# Fitting a nanobody to secondary thiamine-phosphate synthase

An arginine stands on a helix of the bacterial secondary thiamine-phosphate synthase enzyme, offering a binder both a positive tip and a long hydrocarbon stem. Beside the helix runs a strand with an exposed backbone edge. What should a nanobody bring to such a surface?

Target sequence: MAVHGGMLRVETAGDGKIVDLTDGVRSVVRTSGVVRGAATVFARGATVAVTTMEYEPGGVEDLTELLEQLVPRARAWAHSRLNGDTNAHAHVRAALIGPSESVPIVEGELLLGTWQQIVLLDFDDRPRQREVAVQILS

Starting nanobody: QVQLQESGGGLVQPGGSLRLSCAASGSVSSIDEMGWYRQAPGKQRELVAAILSNNIEIYADSVKGRFTISRDNAKNTVYLQMNSLKPEDTAVYYCTATYRGEKSDYWGQGTQVTVSS

Folding the sequences together gives this model.
């Protein structure tokens, strides 16, 4: 029986770190034996997100800088005031990007562009061990 | 090219623990993924856990929360800590390795894990 899912466990450095998940997702797809379908990649947590991007230092820096400009850590956030915490920016950033991506599987491969990686963004302000579910529908 | 040697299997009671080891030798520098598959009598081989060169860990749903994979890069060795063992975990456990860019896995000879009263 082919495995139709798995869980990735990822250590993150916190503070907006971006981790390339692509090879982990490919491994789950390969071991599933699924030839045509879709892989859903879902990060569990209110301060994490999943998207696709070209995973290279310039793009990572640009995205990180833009998120700080649009959703700055140092703002008088209502969430922080009401809940007494300091990571409101992480919750807002995660909500803006979203926790999941769905990537088609064709001929046993993820349908990704040459410059397109699946990434985890961890916006929390301390190192974490994060769980990312990979569920394959065929 | 790569040689994989498993150890640590044995007989254990339900609820017990075992720690499997897999030492890699030979052409180890370009290994992208190491992991464990298992095969019970009359069943197909299934993934148990794997660890990638960037330290992402992969777990099958059936072992999530009970098993932990880890790596010692200095020894080219991966470990599988198996806790809360159940009779359903009884199988031959095979260490596997995959080189970057290759689709084929390399397999060890396997080690027997038996969980029974």

The complexes are computer models, and every outcome is predicted from them rather than measured. Numbering is sequential along each chain, not an antibody scheme, and all mutations are in the binder.

At the start, the binder's CDR2 loop pairs with the strand, E57 and Y59 making backbone hydrogen bonds to target R9 and M7. Binder E33 and D105 form salt bridges with the helix arginine, R30. Each candidate is built on, and compared with, the best design so far.

## D32K, L52F and E57I

What happens when D32K, L52F and E57I remove two acids and add an aromatic ring?

Prediction: a large loss. K32 packs against target D23, ending a like-charge pairing, and F52 spreads from D23 to G24 and S27. I57 keeps the backbone bond to target R9 but stops packing on it, and binder Y59 loses its bond to M7. A disturbed strand pairing may be the cost, though no single mutation can be blamed.

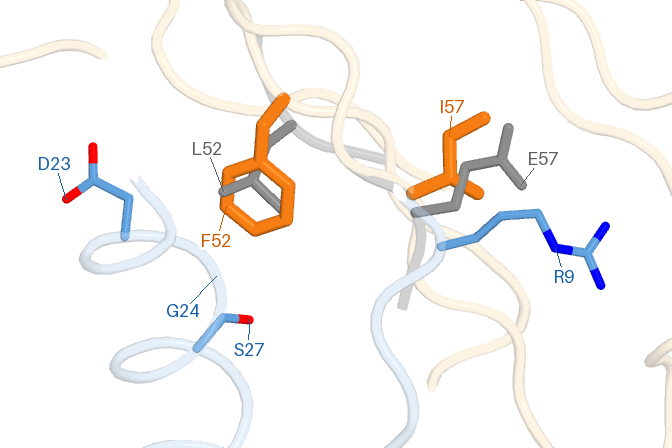
E57I and L52F near target R9, D23, G24 and S27, with old side chains gray, new ones orange and target residues blue. Throughout, dashed lines are the polar contacts of just the one model drawn; the text counts only contacts that most of the models share.

## I56V, I58V and T98L

How do I56V and I58V in CDR2 fare with T98L in CDR3?

Prediction: affinity is essentially unchanged, and the starting design stays. V56 keeps target L8 and V10 but loses L21, while V58 adds G24 to its L8 contact. L98, like the threonine, only grazes target R30. Binder K103 loses its salt bridge to E109, so gains and losses may cancel.

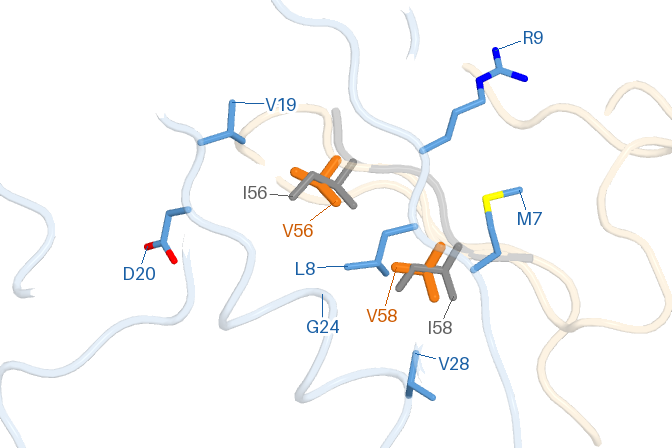
I56V and I58V among target L8, V19, G24 and V28.

## T98D and R100Y

What if T98D and R100Y make CDR3 more negative?

Prediction: the pair is severely damaging. T98 only brushed target R30, and R100 had no lasting contact, yet the variant cannot be placed reliably on the target. The contacts do not explain why.

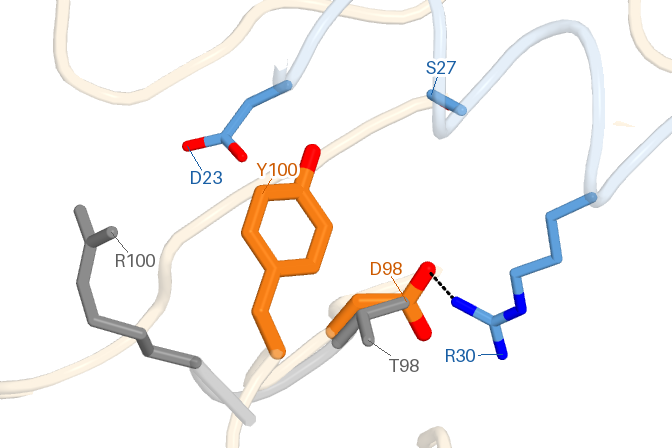
R100Y and T98D with target D23, S27 and R30.

## I56D and Y59W

What do I56D and Y59W do along the strand?

Prediction: affinity is far lower, and no dependable complex emerges. I56 lay against target L8, V10 and L21, and Y59 against M7 and R9. Burying aspartate among hydrocarbon side chains is probably costly, though tryptophan may contribute.

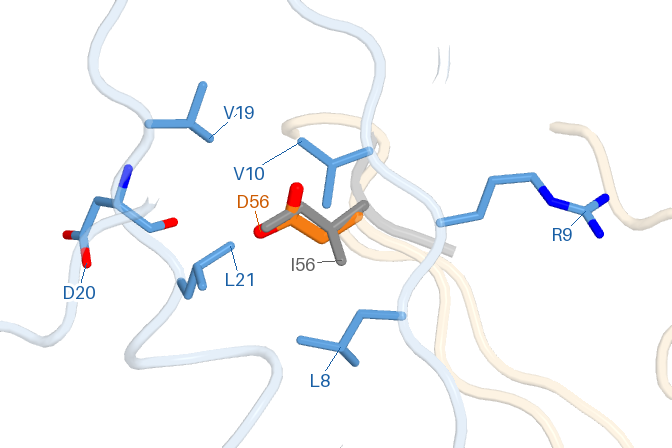
I56D, laid onto the earlier design's pose, near target L8, V10 and L21.

## I56L and T98I

Do I56L and T98I, both giving aliphatic side chains, matter?

Prediction: a loss. L56 meets the same target L8, V10 and L21 as isoleucine, and I98 still only skims R30. These contacts leave the decline unexplained.

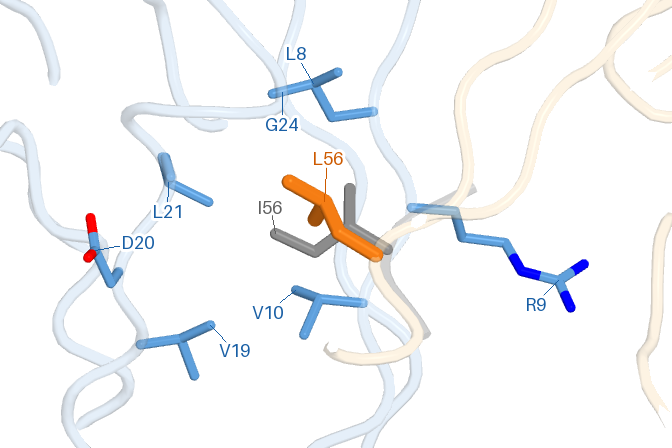
I56L beside target L8, V10 and L21.

## S30G, D32N and I58V

Where does combining S30G and D32N in CDR1 with I58V lead?

Prediction: the set is advantageous, and becomes the best design so far. Binder D32 sat near another acid, target D23, whereas N32 hydrogen-bonds to it. V58 still packs on target L8, binder I56 gains V19, and binder position 30 has no steady contact either way. Trading repulsion for a hydrogen bond is a plausible cause, but is not isolated.

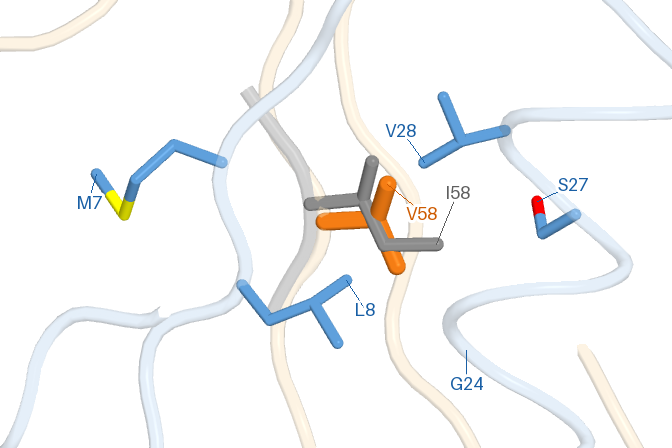
I58V between target L8 and helix residues G24, S27 and V28.

## I56L

What does I56L do by itself?

Prediction: it is tolerated, with no real gain, and is not kept. Leucine holds target L8, V10 and L21 but gives up V19, and binder Y37 leaves T31. The patch seems to accept either isomer here.

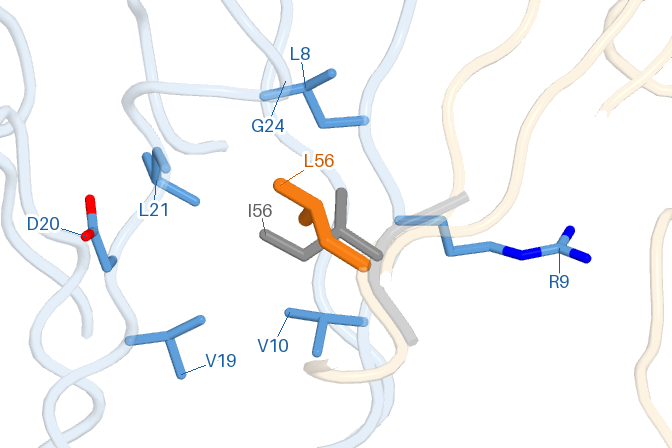
I56L against target L8, V10, V19 and L21.

## I56V and T98L

How do I56V and T98L behave on this background?

Prediction: affinity is higher, and both are carried forward. V56 retains only target L8 and V10, while L98 just reaches R30. Binder L52 and V58 now pack on target G24, so a smaller residue at 56 may let the loop settle against the helix. The same pair brought no gain alongside I58V before CDR1 changed, suggesting that context matters.

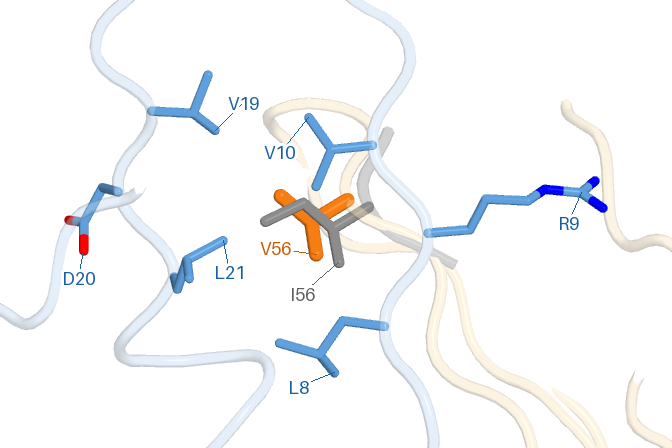
I56V near target L8, V10, V19 and L21.

## Y59K

What comes of Y59K, exchanging a ring for a positive charge?

Prediction: the mutation is damaging. Tyrosine packed on target M7 and R9; lysine keeps the backbone bond to M7 but sets its charge near R9. Binder V58 also loses G24, and K64 loses M7. Repulsion and lost packing probably both count.

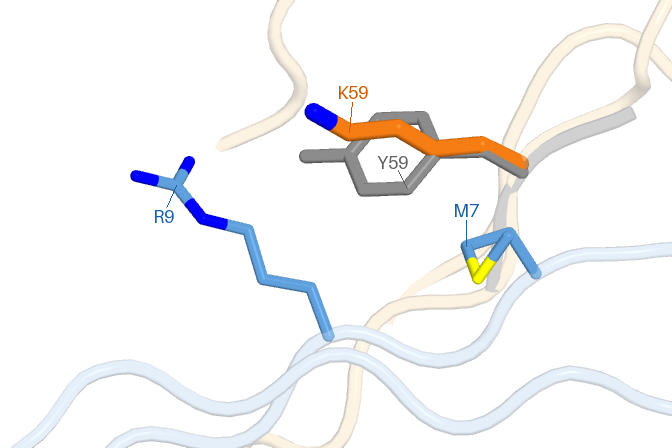
Y59K next to target M7 and R9.

## D105L

What about D105L, putting leucine near the helix arginine?

Prediction: a gain, giving a new best design so far. By now D105 only grazes target R30, whereas leucine packs against it, presumably along its stem, and binder E33 still supplies a salt bridge. Binder L47 gains a hydrogen bond to target T31 and V58 reaches S27, although Y59 stops packing on M7.

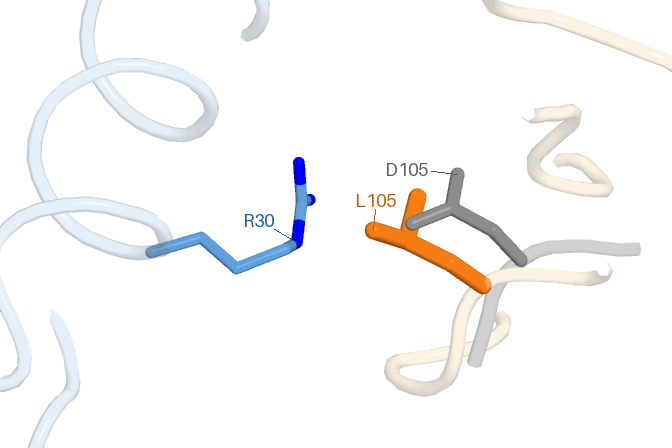
D105L beside target R30.

## E33V, L52Q and V58L

How does the helix respond to E33V, L52Q and V58L?

Prediction: affinity falls steeply. V33 packs on target D23, giving up glutamate's hydrogen bond to S27 and salt bridge to R30. Q52 bonds to the backbone of target D20 and G24, and L58 reaches G6 and V28, but binder Y59 loses its bond to M7, and Y37 and L47 lose contacts with T31. The new contacts apparently cannot replace the old.

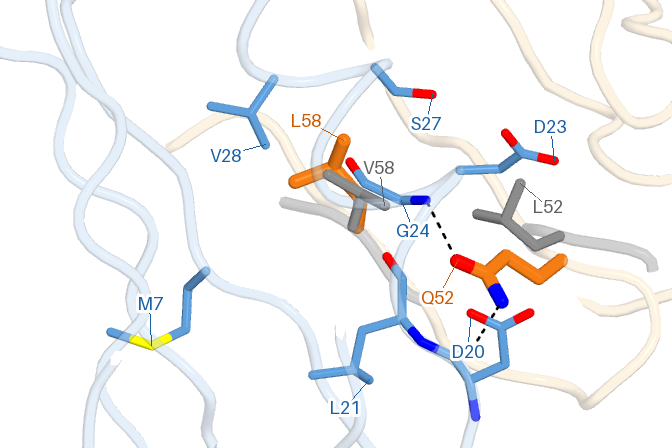
V58L and L52Q near target D20, G24, S27 and V28.

## N55Y

Does N55Y, adding a ring in CDR2, make a difference?

Prediction: no appreciable change, so N55 stays. Both side chains make only glancing contact with target R9, which suggests a peripheral position.

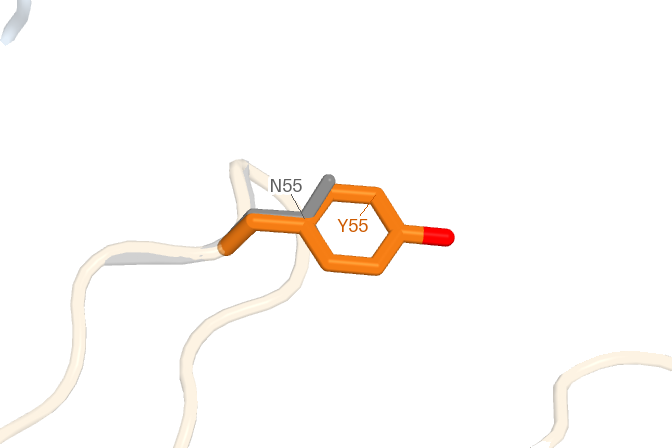
N55Y, with no target residue close enough to be drawn.

## Y59F

What is the effect of removing a hydroxyl with Y59F?

Prediction: it is tolerated without benefit, and Y59 stays. Phenylalanine preserves both the backbone bond to target M7 and the packing on R9. The ring, rather than its hydroxyl, seems to do the side chain's work.

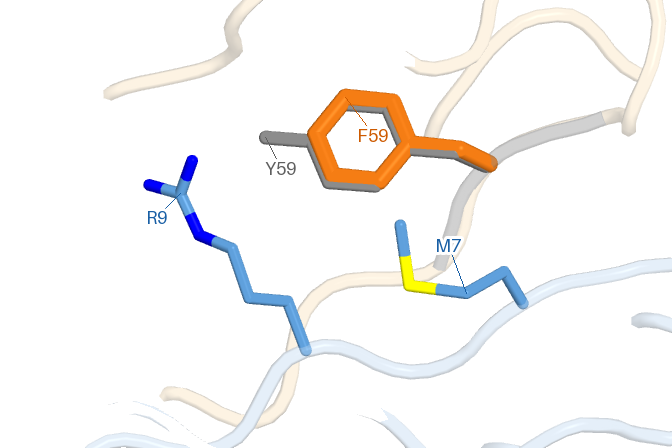
Y59F with target M7 and R9.

## V58F and K103N

What follows from V58F together with K103N?

Prediction: a heavy loss. F58 keeps target L8 but trades G24 and S27 for G6 and V28. N103 gives up the salt bridge to target E109 and scarcely meets R30, while binder Y37 leaves T31. Crowding between strand and helix, the missing charge, or both could be responsible.

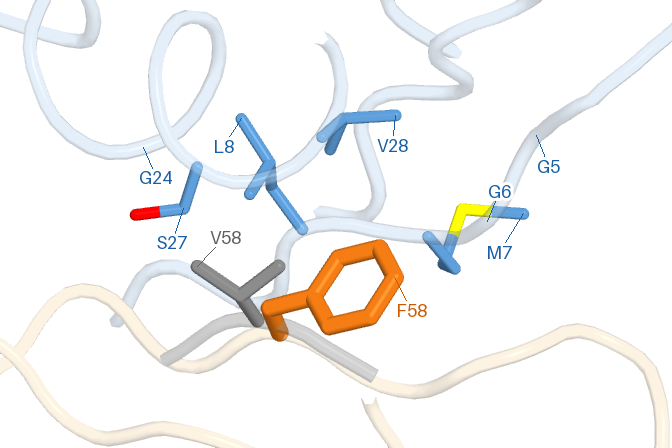
V58F among target G6, L8, G24, S27 and V28.

## N54Y, V56W and Y59V

How does CDR2 fare when reshaped by N54Y, V56W and Y59V?

Prediction: the trio is highly damaging, and the binder's position becomes uncertain. N54 bonded to the backbone of target D20, V56 fitted against L8 and V10, and Y59 lay on R9. Tryptophan may be too large for its spot, but all three changes are suspects.

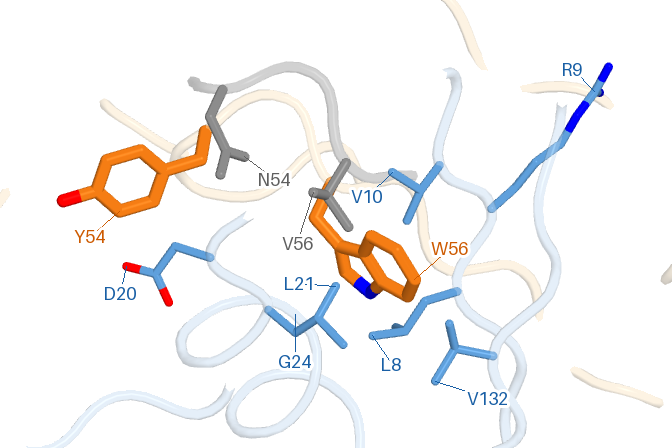
V56W and N54Y, laid onto the earlier design's pose, near target L8, V10 and D20.

## L52K and Y59Q

What if L52K and Y59Q bring in polar side chains?

Prediction: affinity is much lower. Leucine packed on target D23 and G24; K52 hydrogen-bonds to D23's backbone and to S27, but carries its charge close to R30. Q59 keeps the bond to target M7 without packing on R9. Binder L105 loses R30 and L47 its bond to T31, so repulsion and poorer packing probably outweigh the new bonds.

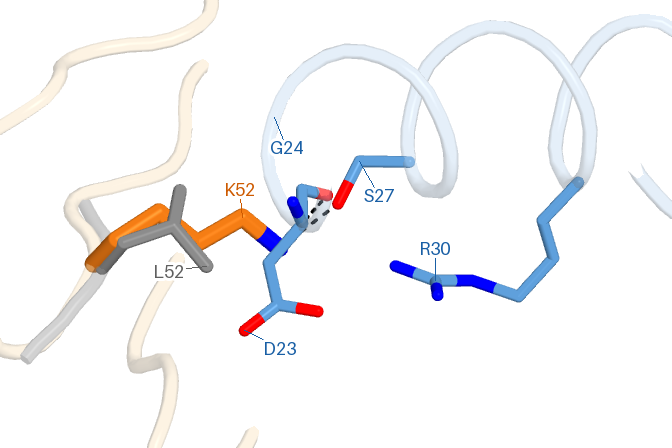
L52K near target D23, G24, S27 and R30.

## L52A and R100P

What do L52A and R100P, both shortening side chains, bring?

Prediction: a loss. A52 no longer reaches target D23 or G24, and binder Y37 leaves T31. Position 100 has no consistent contact before or after. Lost helix packing is a reasonable explanation, though proline could also alter CDR3's shape.

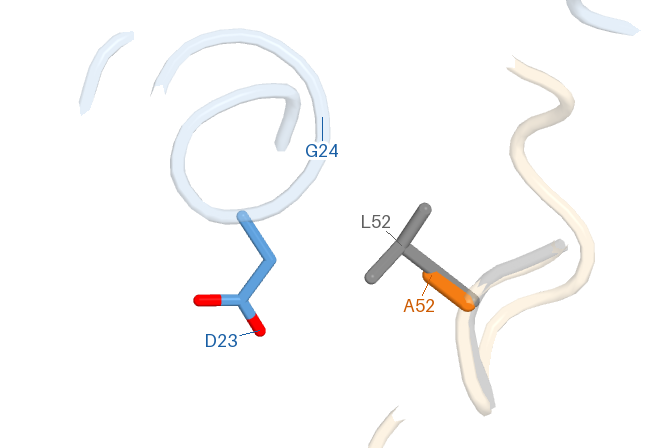
L52A opposite target D23 and G24.

## V56L and Y59W

How does enlarging two residues through V56L and Y59W turn out?

Prediction: the pair is damaging. L56 adds target L21 to L8 and V10, and W59 keeps tyrosine's contacts with M7 and R9. However, binder L52 loses G24, K64 loses M7, and L47 loses its bond to T31. The added bulk may shift the binder slightly.

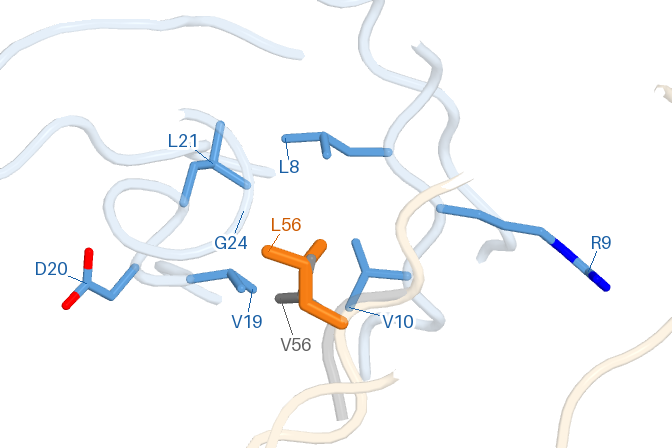
V56L against target L8, V10 and L21.

## What this target wants

The best design overall carries S30G, D32N, I56V, I58V, T98L and D105L. Its predicted affinity is far higher than at the start, and its interface is modeled with confidence.

Final nanobody: QVQLQESGGGLVQPGGSLRLSCAASGSVSGINEMGWYRQAPGKQRELVAAILSNNVEVYADSVKGRFTISRDNAKNTVYLQMNSLKPEDTAVYYCTALYRGEKSLYWGQGTQVTVSS

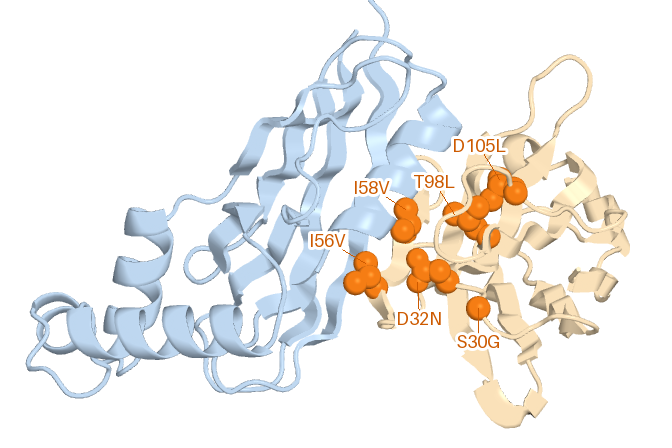
The final complex, with target pale blue, binder pale orange and side chains that differ from the start as orange spheres.

Along the strand, the predictions favor preserving the backbone bonds from binder 57 and 59 to target R9 and M7. They favor tyrosine or phenylalanine at 59, and compact aliphatic residues such as valine at 56 and 58, against target L8.

On the helix, they favor neutral N32 facing target D23, L52 against D23 and G24, and two partners for R30: E33 for its charge and L105 for packing. Binder Y37 and L47 meet target T31, N54 bonds to D20, and K64 and K103 pair with E131 and E109, though none of these is tested alone.

The predictions disfavor lysine at 59, near target R9. Less certainly, because the mutations come in groups, they argue against lysine or alanine at 52, an acid at 56, large rings at 56 or 58, and giving up the salt bridges of E33 or K103.